Interviewer: What is the starting design, and how does it sit on its target?

The target is the bacterial UPF0225 protein ThimaDRAFT_0760: MKLLDQCPCGAAAQYPACCGRYLDADLLADTAEALMRSRYVAYVRGRTDYLLRTWHPSTRPPMLDLEGSEPVRWLGLQVRRVEAGGADDRHGIVEFVARYKVGGRAHRLHETSRFAREEGRWFYVDAMV

The starting antibody Fv, numbered sequentially along each chain: VH: QVQLVQSGAEVKKPGSSVKVSCKASGYNFDYYAIHWVRQAPGQGLEWIGYINPEYSWTEYNQKFKDKATITADESTNTAYMELSSLRSEDTAVYYCARGLYKDGYWGQGTLVTVSS VL: DIQMTQSPSTLSASVGDRVTITCSASSSIRYVHWYQQKPGKAPKLLIYTTSNLQSGVPARFSGSGSGTEFTLTISSLQPDDFATYYCHQNNTIELTFGQGTKVEVK

Backbone model:
Amino acid sequence: MKLLDQCPCGAAAQYPACCGRYLDADLLADTAEALMRSRYVAYVRGRTDYLLRTWHPSTRPPMLDLEGSEPVRWLGLQVRRVEAGGADDRHGIVEFVARYKVGGRAHRLHETSRFAREEGRWFYVDAMV
Amino acid sequence: QVQLVQSGAEVKKPGSSVKVSCKASGYNFDYYAIHWVRQAPGQGLEWIGYINPEYSWTEYNQKFKDKATITADESTNTAYMELSSLRSEDTAVYYCARGLYKDGYWGQGTLVTVSS
Amino acid sequence: DIQMTQSPSTLSASVGDRVTITCSASSSIRYVHWYQQKPGKAPKLLIYTTSNLQSGVPARFSGSGSGTEFTLTISSLQPDDFATYYCHQNNTIELTFGQGTKVEVK
């Protein structure tokens, strides 16, 4: 049994009551932002199963190996901008900054990601820039 | 291959308790909630609650929060549901399940019969 | 919590009939799932997120709906389709099932 932690996505909630609902407990993210935050948490937790099943089929890699190189230590997520991606939308854009360390060096991932809602589910499509 | 194997049928007297087990295999037990669902004879399906095994985090249908206690043992990949203060209306088949949405895997069901 | 009400409770039909089962939610939800259950067996998922067929489910099954009203349709009933059908929602933490619709031989 693990002790309860604040969700890595930065929301003021414990993981099981936050992104753990999507990763572990059958709920579907209702918005592109919620999906994007949950996918960040999936990277933090090494949940390649979740990353692949939420990846749009048109852009989904055949496999994802998060353990093949140097360990990554995720430091935080900041959502900068959200365009569309609401519960009734079919498309969404989320701009974010994620910070991490590899080999003791800090890195910054700044991505503007596209999302699509198909068959009642949100999917990550790809990065714009 | 994902499997959920439940403990065998139980016959209990009113006022007693019962603990049903659900042993999981074929996947990372910590990654997925285990749900419990009951079905009384001739009746529909009722969701009881779930557990996130990694954190022992539970959510319950309010109807069952004083009746059922859901636990998990990560070392044996087994979820449990204990029913207390059994009454005849608790007679039902009890299922454990992983993924009530897509890729739904269900245990075989455990009949609990409560009779004097 | 969200109550799910199915209609009809029982439906008598013959092989070849078009069968429609409805599911009404007590408040607006994004999607439902449909299960089939035969006596003595665990439920089997047929349709997820309103309209998507689970792998191995025949194309004669279809689902539709939005808001508070959802339907399951069997375009041409087959002998294997006599069973009880449940709608299910997981849009909220407290998950709920409909009461079930039994499809039986006319």

Designer: All structures and binding effects here are computational predictions, with no experimental measurement behind them. Heavy-chain CDR-H1 and CDR-H2 meet the target's N-terminus, Asp24 and the stretch from Arg45 to Arg53. CDR-H3 reaches target Leu28 and Arg121, while the light chain touches target Asp26, Leu28, Asp88 and Glu119.

Interviewer: What happens with heavy-chain Tyr31→Gln and Gly99→Trp?

Designer: Predicted binding is reduced. In CDR-H1, Gln31 still lies against target Arg47 but lacks the backbone hydrogen bond Tyr31 makes there. In CDR-H3, Trp99 presses on target Asp26, which glycine only grazes. Heavy-chain Tyr101 gains a backbone bond to that aspartate but leaves target Leu28, suggesting that the added bulk shifts the loop.

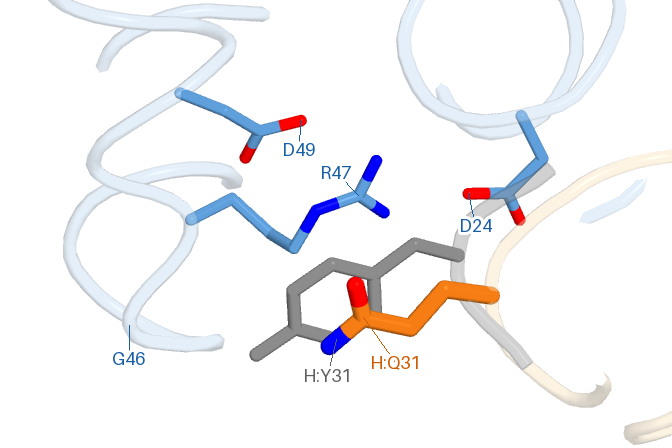
Heavy-chain Tyr31→Gln near target Asp24, Gly46, Arg47 and Asp49, with the old side chain gray, the new one orange and target residues blue. Only one of the repeated predictions is pictured each time, with dashes for its possible hydrogen bonds; the text counts only contacts that most of the models share.

Interviewer: And heavy-chain Ser56→Lys with light-chain Tyr31→Leu?

Designer: Predicted binding is essentially unchanged, so the start remains the working design. Lys56 in CDR-H2 touches target Met1, as serine does. Leu31 in CDR-L1 keeps the contact with target Leu28 and adds Gly120, so a nonpolar side chain seems able to replace the ring.

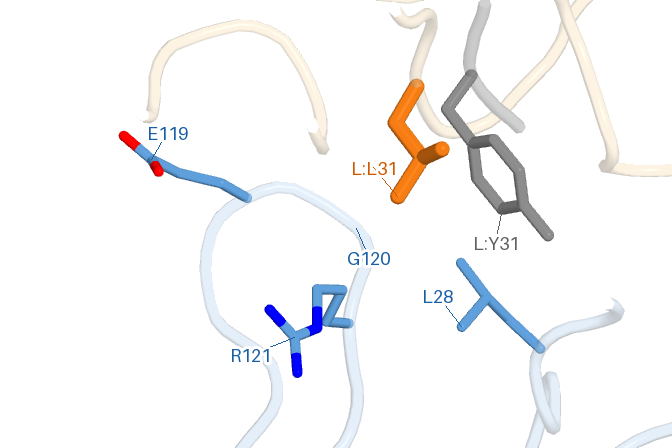
Light-chain Tyr31→Leu with target Leu28, Glu119, Gly120 and Arg121.

Interviewer: How does heavy-chain Gly99→Ile fare with light-chain Arg30→Lys?

Designer: The calculation strongly disfavors it and finds no reliable pose. In the working design, Arg30 bonds to the target's Ala87 backbone and forms a salt bridge with Asp88. Lysine keeps the charge but has less reach, while isoleucine may crowd target Asp26. Either could be responsible.

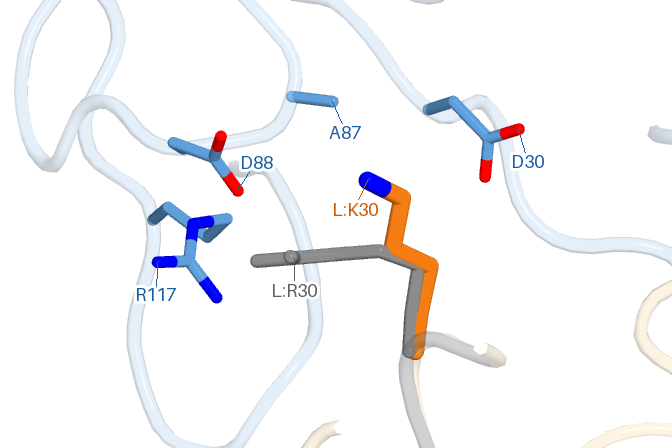
Light-chain Arg30→Lys, laid onto the earlier design's pose, with target Asp30, Ala87, Asp88 and Arg117.

Interviewer: What about heavy-chain Tyr101→Ser and light-chain Tyr31→Thr?

Designer: By the model, this variant is far less likely to bind, and its placement is uncertain. Both tyrosines rest against target Leu28, and Tyr101 also hydrogen-bonds to target Arg121. Small polar replacements probably leave that greasy leucine poorly covered.

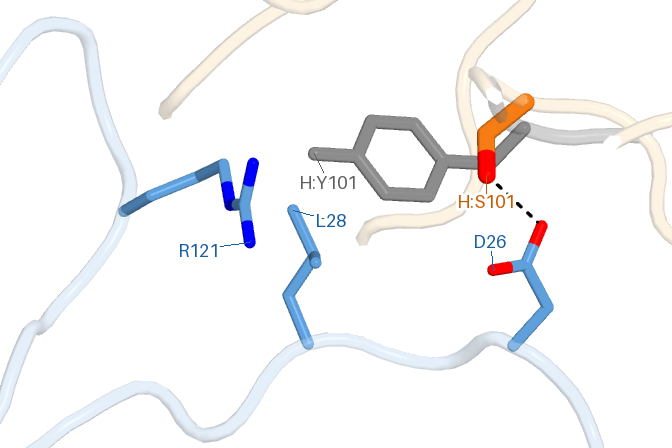
Heavy-chain Tyr101→Ser with target Asp26, Leu28 and Arg121.

Interviewer: Suppose heavy-chain Tyr32→Leu accompanies Gly99→Ile?

Designer: Predicted binding is sharply reduced, with no trustworthy arrangement of the complex. Leucine cannot supply the hydrogen bonds from Tyr32 to target Asp49 and Arg53. Isoleucine again adds bulk beside target Asp26, so the cost cannot be assigned to one mutation.

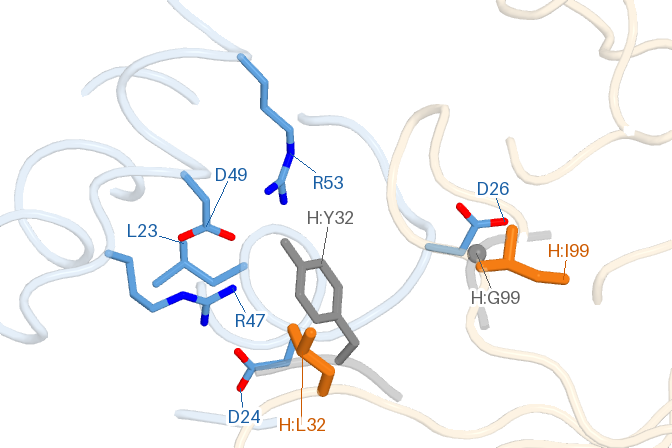
Heavy-chain Tyr32→Leu and Gly99→Ile with target Leu23, Asp24, Asp26, Arg47, Asp49 and Arg53.

Interviewer: What comes of heavy-chain Trp57→Asn and Tyr101→Lys?

Designer: The pair is far inferior by the score and yields no dependable pose. Trp57 in CDR-H2 covers target Leu4, Pro16 and Ala17, a nonpolar patch ill suited to asparagine. Lysine at 101 would trade the ring against target Leu28 for a positive charge near Arg121.

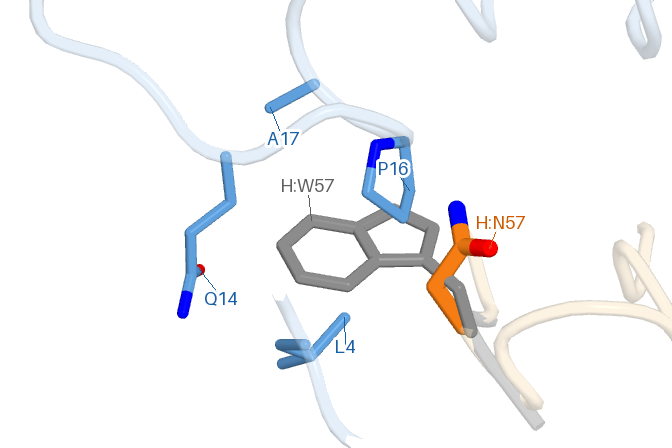
Heavy-chain Trp57→Asn, laid onto the earlier design's pose, with target Leu4, Gln14, Pro16 and Ala17.

Interviewer: And light-chain Tyr31→Glu with Ile93→Phe?

Designer: These are predicted to destabilize the complex severely, leaving its geometry unresolved. Glutamate would put a charge against target Leu28, unlike the tyrosine or leucine tolerated there. Ile93 in CDR-L3 touches target Arg21, and a larger ring may fit that edge poorly.

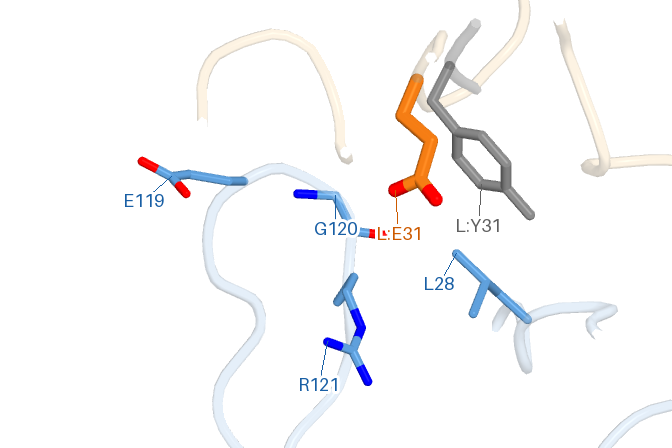
Light-chain Tyr31→Glu with target Leu28, Glu119, Gly120 and Arg121.

Interviewer: How about heavy-chain Tyr101→Phe and light-chain Thr92→Ser?

Designer: Predicted binding is greatly improved, and this becomes the working design. Phe101 gives up the hydrogen bond to target Arg121, keeps Leu28 and adds contact with Asp26. The ring therefore seems to matter more than the hydroxyl. Ser92 in CDR-L3 only brushes target Leu27, like threonine, but its share of the gain cannot be separated.

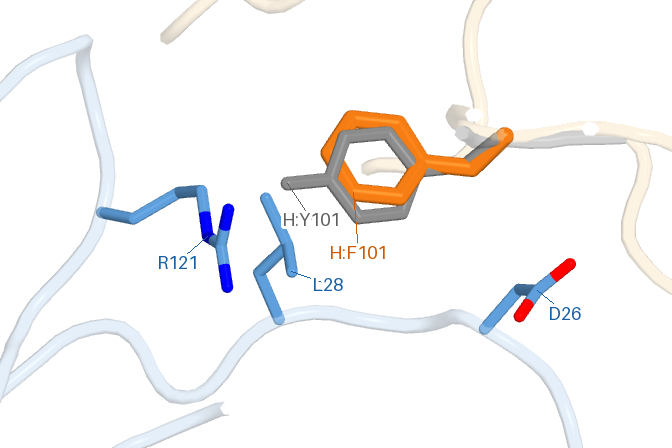
Heavy-chain Tyr101→Phe with target Asp26, Leu28 and Arg121.

Interviewer: What do heavy-chain Glu54→Pro and light-chain Ile93→Phe do?

Designer: The variant is strongly disfavored by the calculation. Pro54 in CDR-H2 has a backbone bond to target Lys2, but loses glutamate's salt bridges with Lys2 and Arg45. Neighboring heavy-chain Tyr55 also leaves that arginine. Ile93 now lies against target Leu27, whereas Phe93 meets Arg21. Both lost charge pairing and altered packing plausibly contribute.

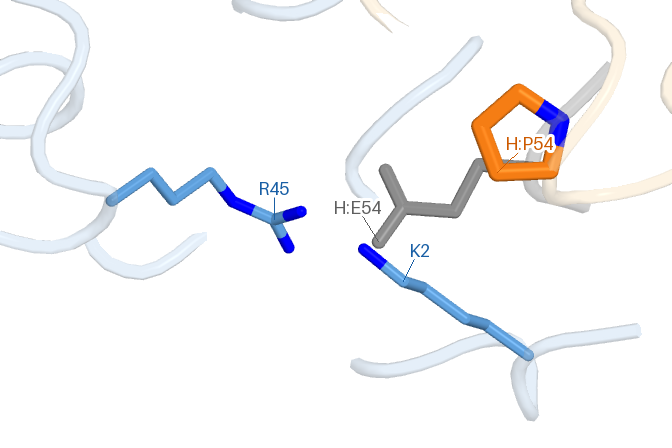
Heavy-chain Glu54→Pro with target Lys2 and Arg45.

Interviewer: And heavy-chain Tyr31→Trp with Leu100→Val?

Designer: It is inferior by the score. Trp31 keeps its contacts with target Arg47 and adds Asp49, while Val100 in CDR-H3 keeps the backbone bond to target Asp26. Light-chain Thr49 loses its bond to target Glu119, but the contacts offer no clear explanation.

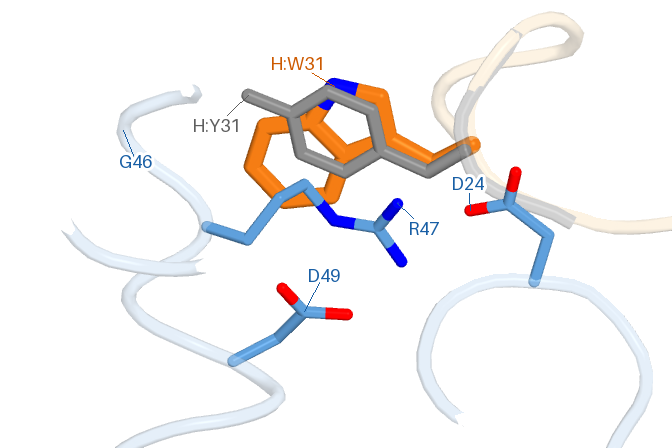
Heavy-chain Tyr31→Trp with target Asp24, Gly46, Arg47 and Asp49.

Interviewer: What follows from heavy-chain Asn52→Tyr and light-chain Tyr48→Trp?

Designer: The model makes binding much less likely and cannot place the antibody with confidence. Asn52 in CDR-H2 hydrogen-bonds to target Asp24, and tyrosine may be too long to do the same. Tyr48 is a framework residue without steady target contact, so any effect of tryptophan is hard to read.

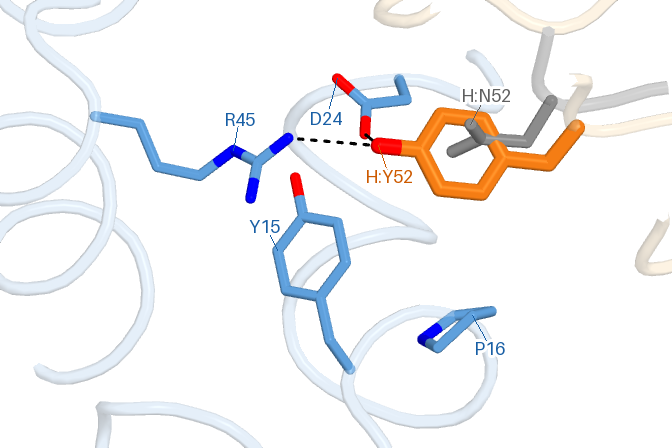
Heavy-chain Asn52→Tyr with target Tyr15, Pro16, Asp24 and Arg45.

Interviewer: How does heavy-chain Tyr50→Asn do with light-chain Ser92→Arg?

Designer: Predicted binding is heavily reduced, and no convincing pose emerges. Tyr50 in CDR-H2 covers target Ala25, which the smaller asparagine might leave exposed. Arginine would bring a long, charged side chain beside target Leu27, which serine scarcely reaches.

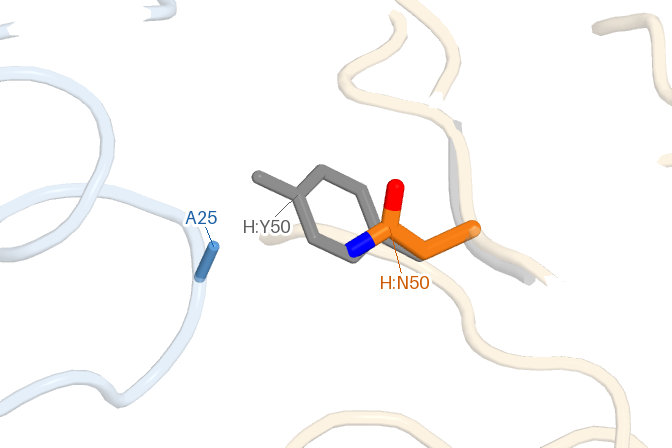
Heavy-chain Tyr50→Asn, laid onto the earlier design's pose, with target Ala25.

Interviewer: What about heavy-chain Gly99→Leu and light-chain Arg30→Ile?

Designer: The complex is predicted to be greatly destabilized, with no credible pose. Isoleucine removes the charge from Arg30, which here leans on target Ala87. Every variant enlarging Gly99 has fared worse, suggesting tight space or a need for glycine's flexibility, though each carries a second mutation.

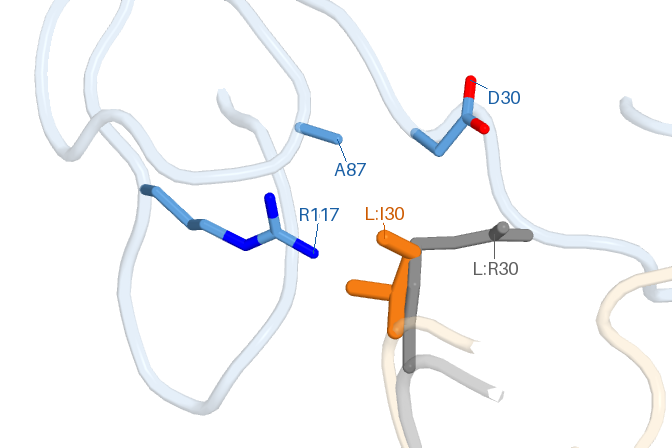
Light-chain Arg30→Ile with target Asp30, Ala87 and Arg117.

Interviewer: And heavy-chain Tyr32→Phe with Leu100→Gln?

Designer: This is far inferior by the score. Without the hydroxyl, Phe32 loses the bond to target Asp49 and rests against Arg47. Gln100 exchanges the backbone bond to target Asp26 for bonds to the Leu23 backbone and Arg53. Heavy-chain Ala33 also loses its backbone bond to target Asp24. The new polar contacts apparently fail to repay the rearrangement.

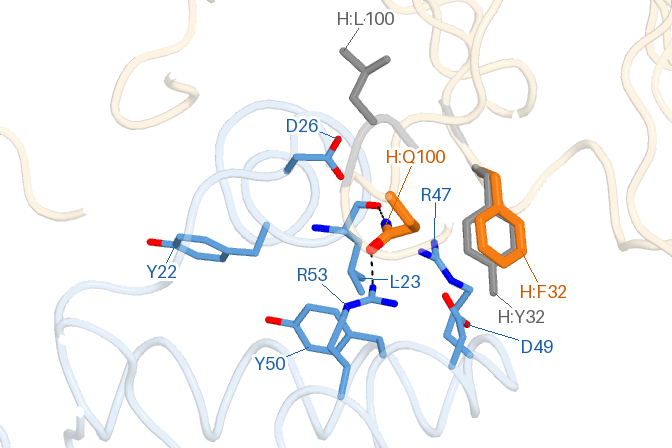
Heavy-chain Leu100→Gln and Tyr32→Phe, the old binder laid onto the new pose, with target Tyr22, Leu23, Asp26, Arg47, Asp49, Tyr50 and Arg53.

Interviewer: What happens with heavy-chain Leu100→Ser and light-chain Asn52→Tyr?

Designer: The calculation disfavors them. Ser100 loses the backbone bond to target Asp26, and heavy-chain Phe101 comes away from target Asp26 and Leu28, hinting that bulk at 100 supports the loop. In CDR-L2, Tyr52 loses asparagine's bond to the target's Glu119 backbone and only skims Glu118 and Glu119.

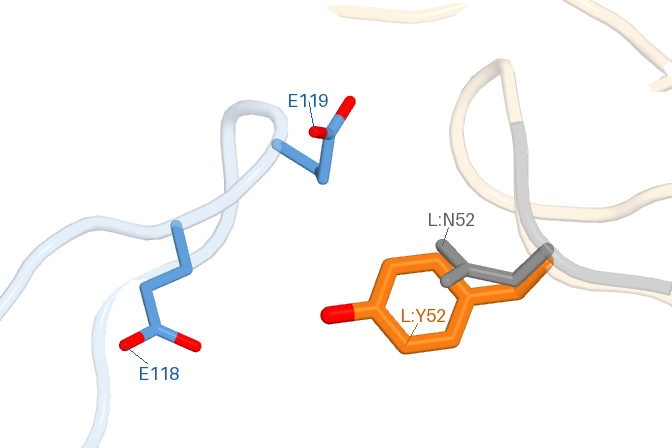
Light-chain Asn52→Tyr, the old binder laid onto the new pose, with target Glu118 and Glu119.

Interviewer: How about heavy-chain Phe101→Trp and light-chain Tyr48→Asp?

Designer: Predicted binding is about unchanged, so the working design stays. Trp101 keeps target Asp26 and Leu28 and reaches Arg121, with which the previously unengaged position 48 now forms a salt bridge. But heavy-chain Leu100 loses its bond to target Asp26, and light-chain Thr49 its bond to target Glu119. Gains and losses seem to cancel.

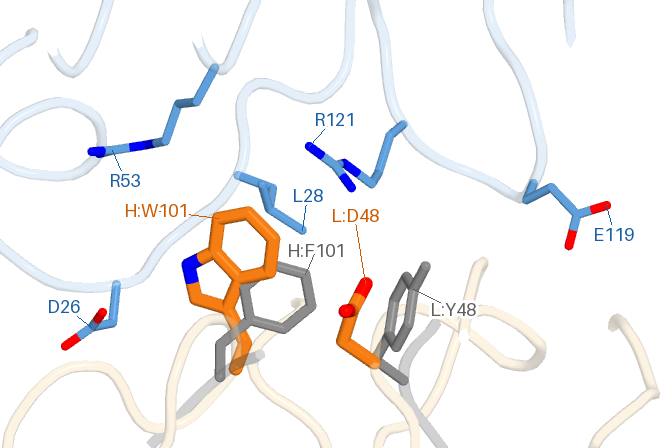
Heavy-chain Phe101→Trp and light-chain Tyr48→Asp with target Asp26, Leu28, Arg53, Glu119 and Arg121.

Interviewer: And heavy-chain Ser56→Gly with Leu100→Phe?

Designer: Predicted binding is improved, and both are carried forward. Phe100 keeps the backbone bond to target Asp26 and also lies against that residue. Heavy-chain Asp30 gains a backbone bond to target Arg45, although heavy-chain Ala33 loses its bond to target Asp24. Neither serine nor glycine at 56 steadily touches the target here. The added packing is a plausible cause, but glycine could help indirectly.

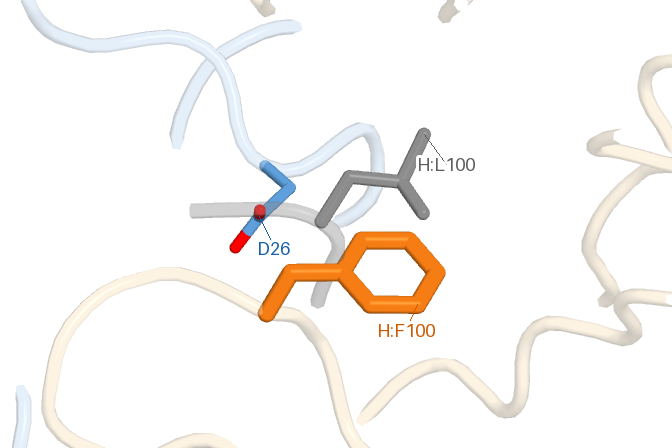
Heavy-chain Leu100→Phe with target Asp26.

Interviewer: Which design comes out best overall?

Designer: That one, combining heavy-chain Ser56→Gly, Leu100→Phe and Tyr101→Phe with light-chain Thr92→Ser. It is far superior to the start by the score, and its interface is confidently predicted.

Its sequence is: VH: QVQLVQSGAEVKKPGSSVKVSCKASGYNFDYYAIHWVRQAPGQGLEWIGYINPEYGWTEYNQKFKDKATITADESTNTAYMELSSLRSEDTAVYYCARGFFKDGYWGQGTLVTVSS VL: DIQMTQSPSTLSASVGDRVTITCSASSSIRYVHWYQQKPGKAPKLLIYTTSNLQSGVPARFSGSGSGTEFTLTISSLQPDDFATYYCHQNNSIELTFGQGTKVEVK

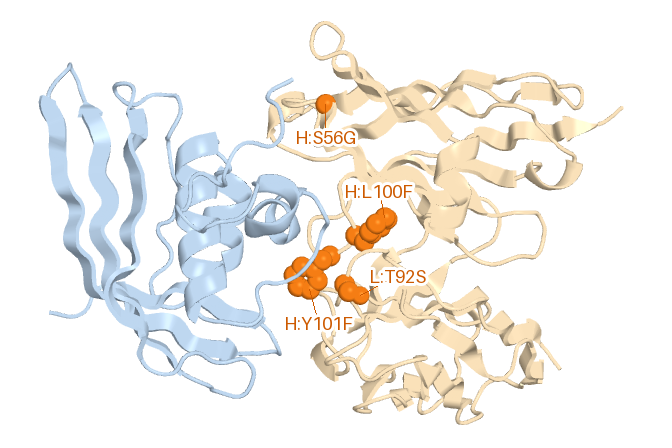
The whole final complex, target pale blue and binder pale orange, with side chains that differ from the start as orange spheres.

Interviewer: So what does this target want from a binder?

Designer: The predictions favor a close fit around the target's stretch from Asp24 to Leu28. That means aromatic rings at heavy-chain 100 and 101, whose backbones bond to target Asp26, and tyrosine or leucine at light-chain 31 against target Leu28. Heavy-chain Tyr50 covers target Ala25, and heavy-chain Trp57 covers target Leu4 and Pro16.

Around that core, they favor keeping matched polar partners: heavy-chain Tyr32, Asn52 and Glu54 for target Asp49, Asp24 and Arg45 respectively, and light-chain Arg30 and Asn52 for target Asp88 and the Glu119 backbone.

They disfavor enlarging heavy-chain Gly99, shrinking heavy-chain 100 or making it polar, placing small polar or charged side chains against target Leu28, and putting phenylalanine at light-chain 93. Because the mutations come in pairs, each single-position preference remains an inference.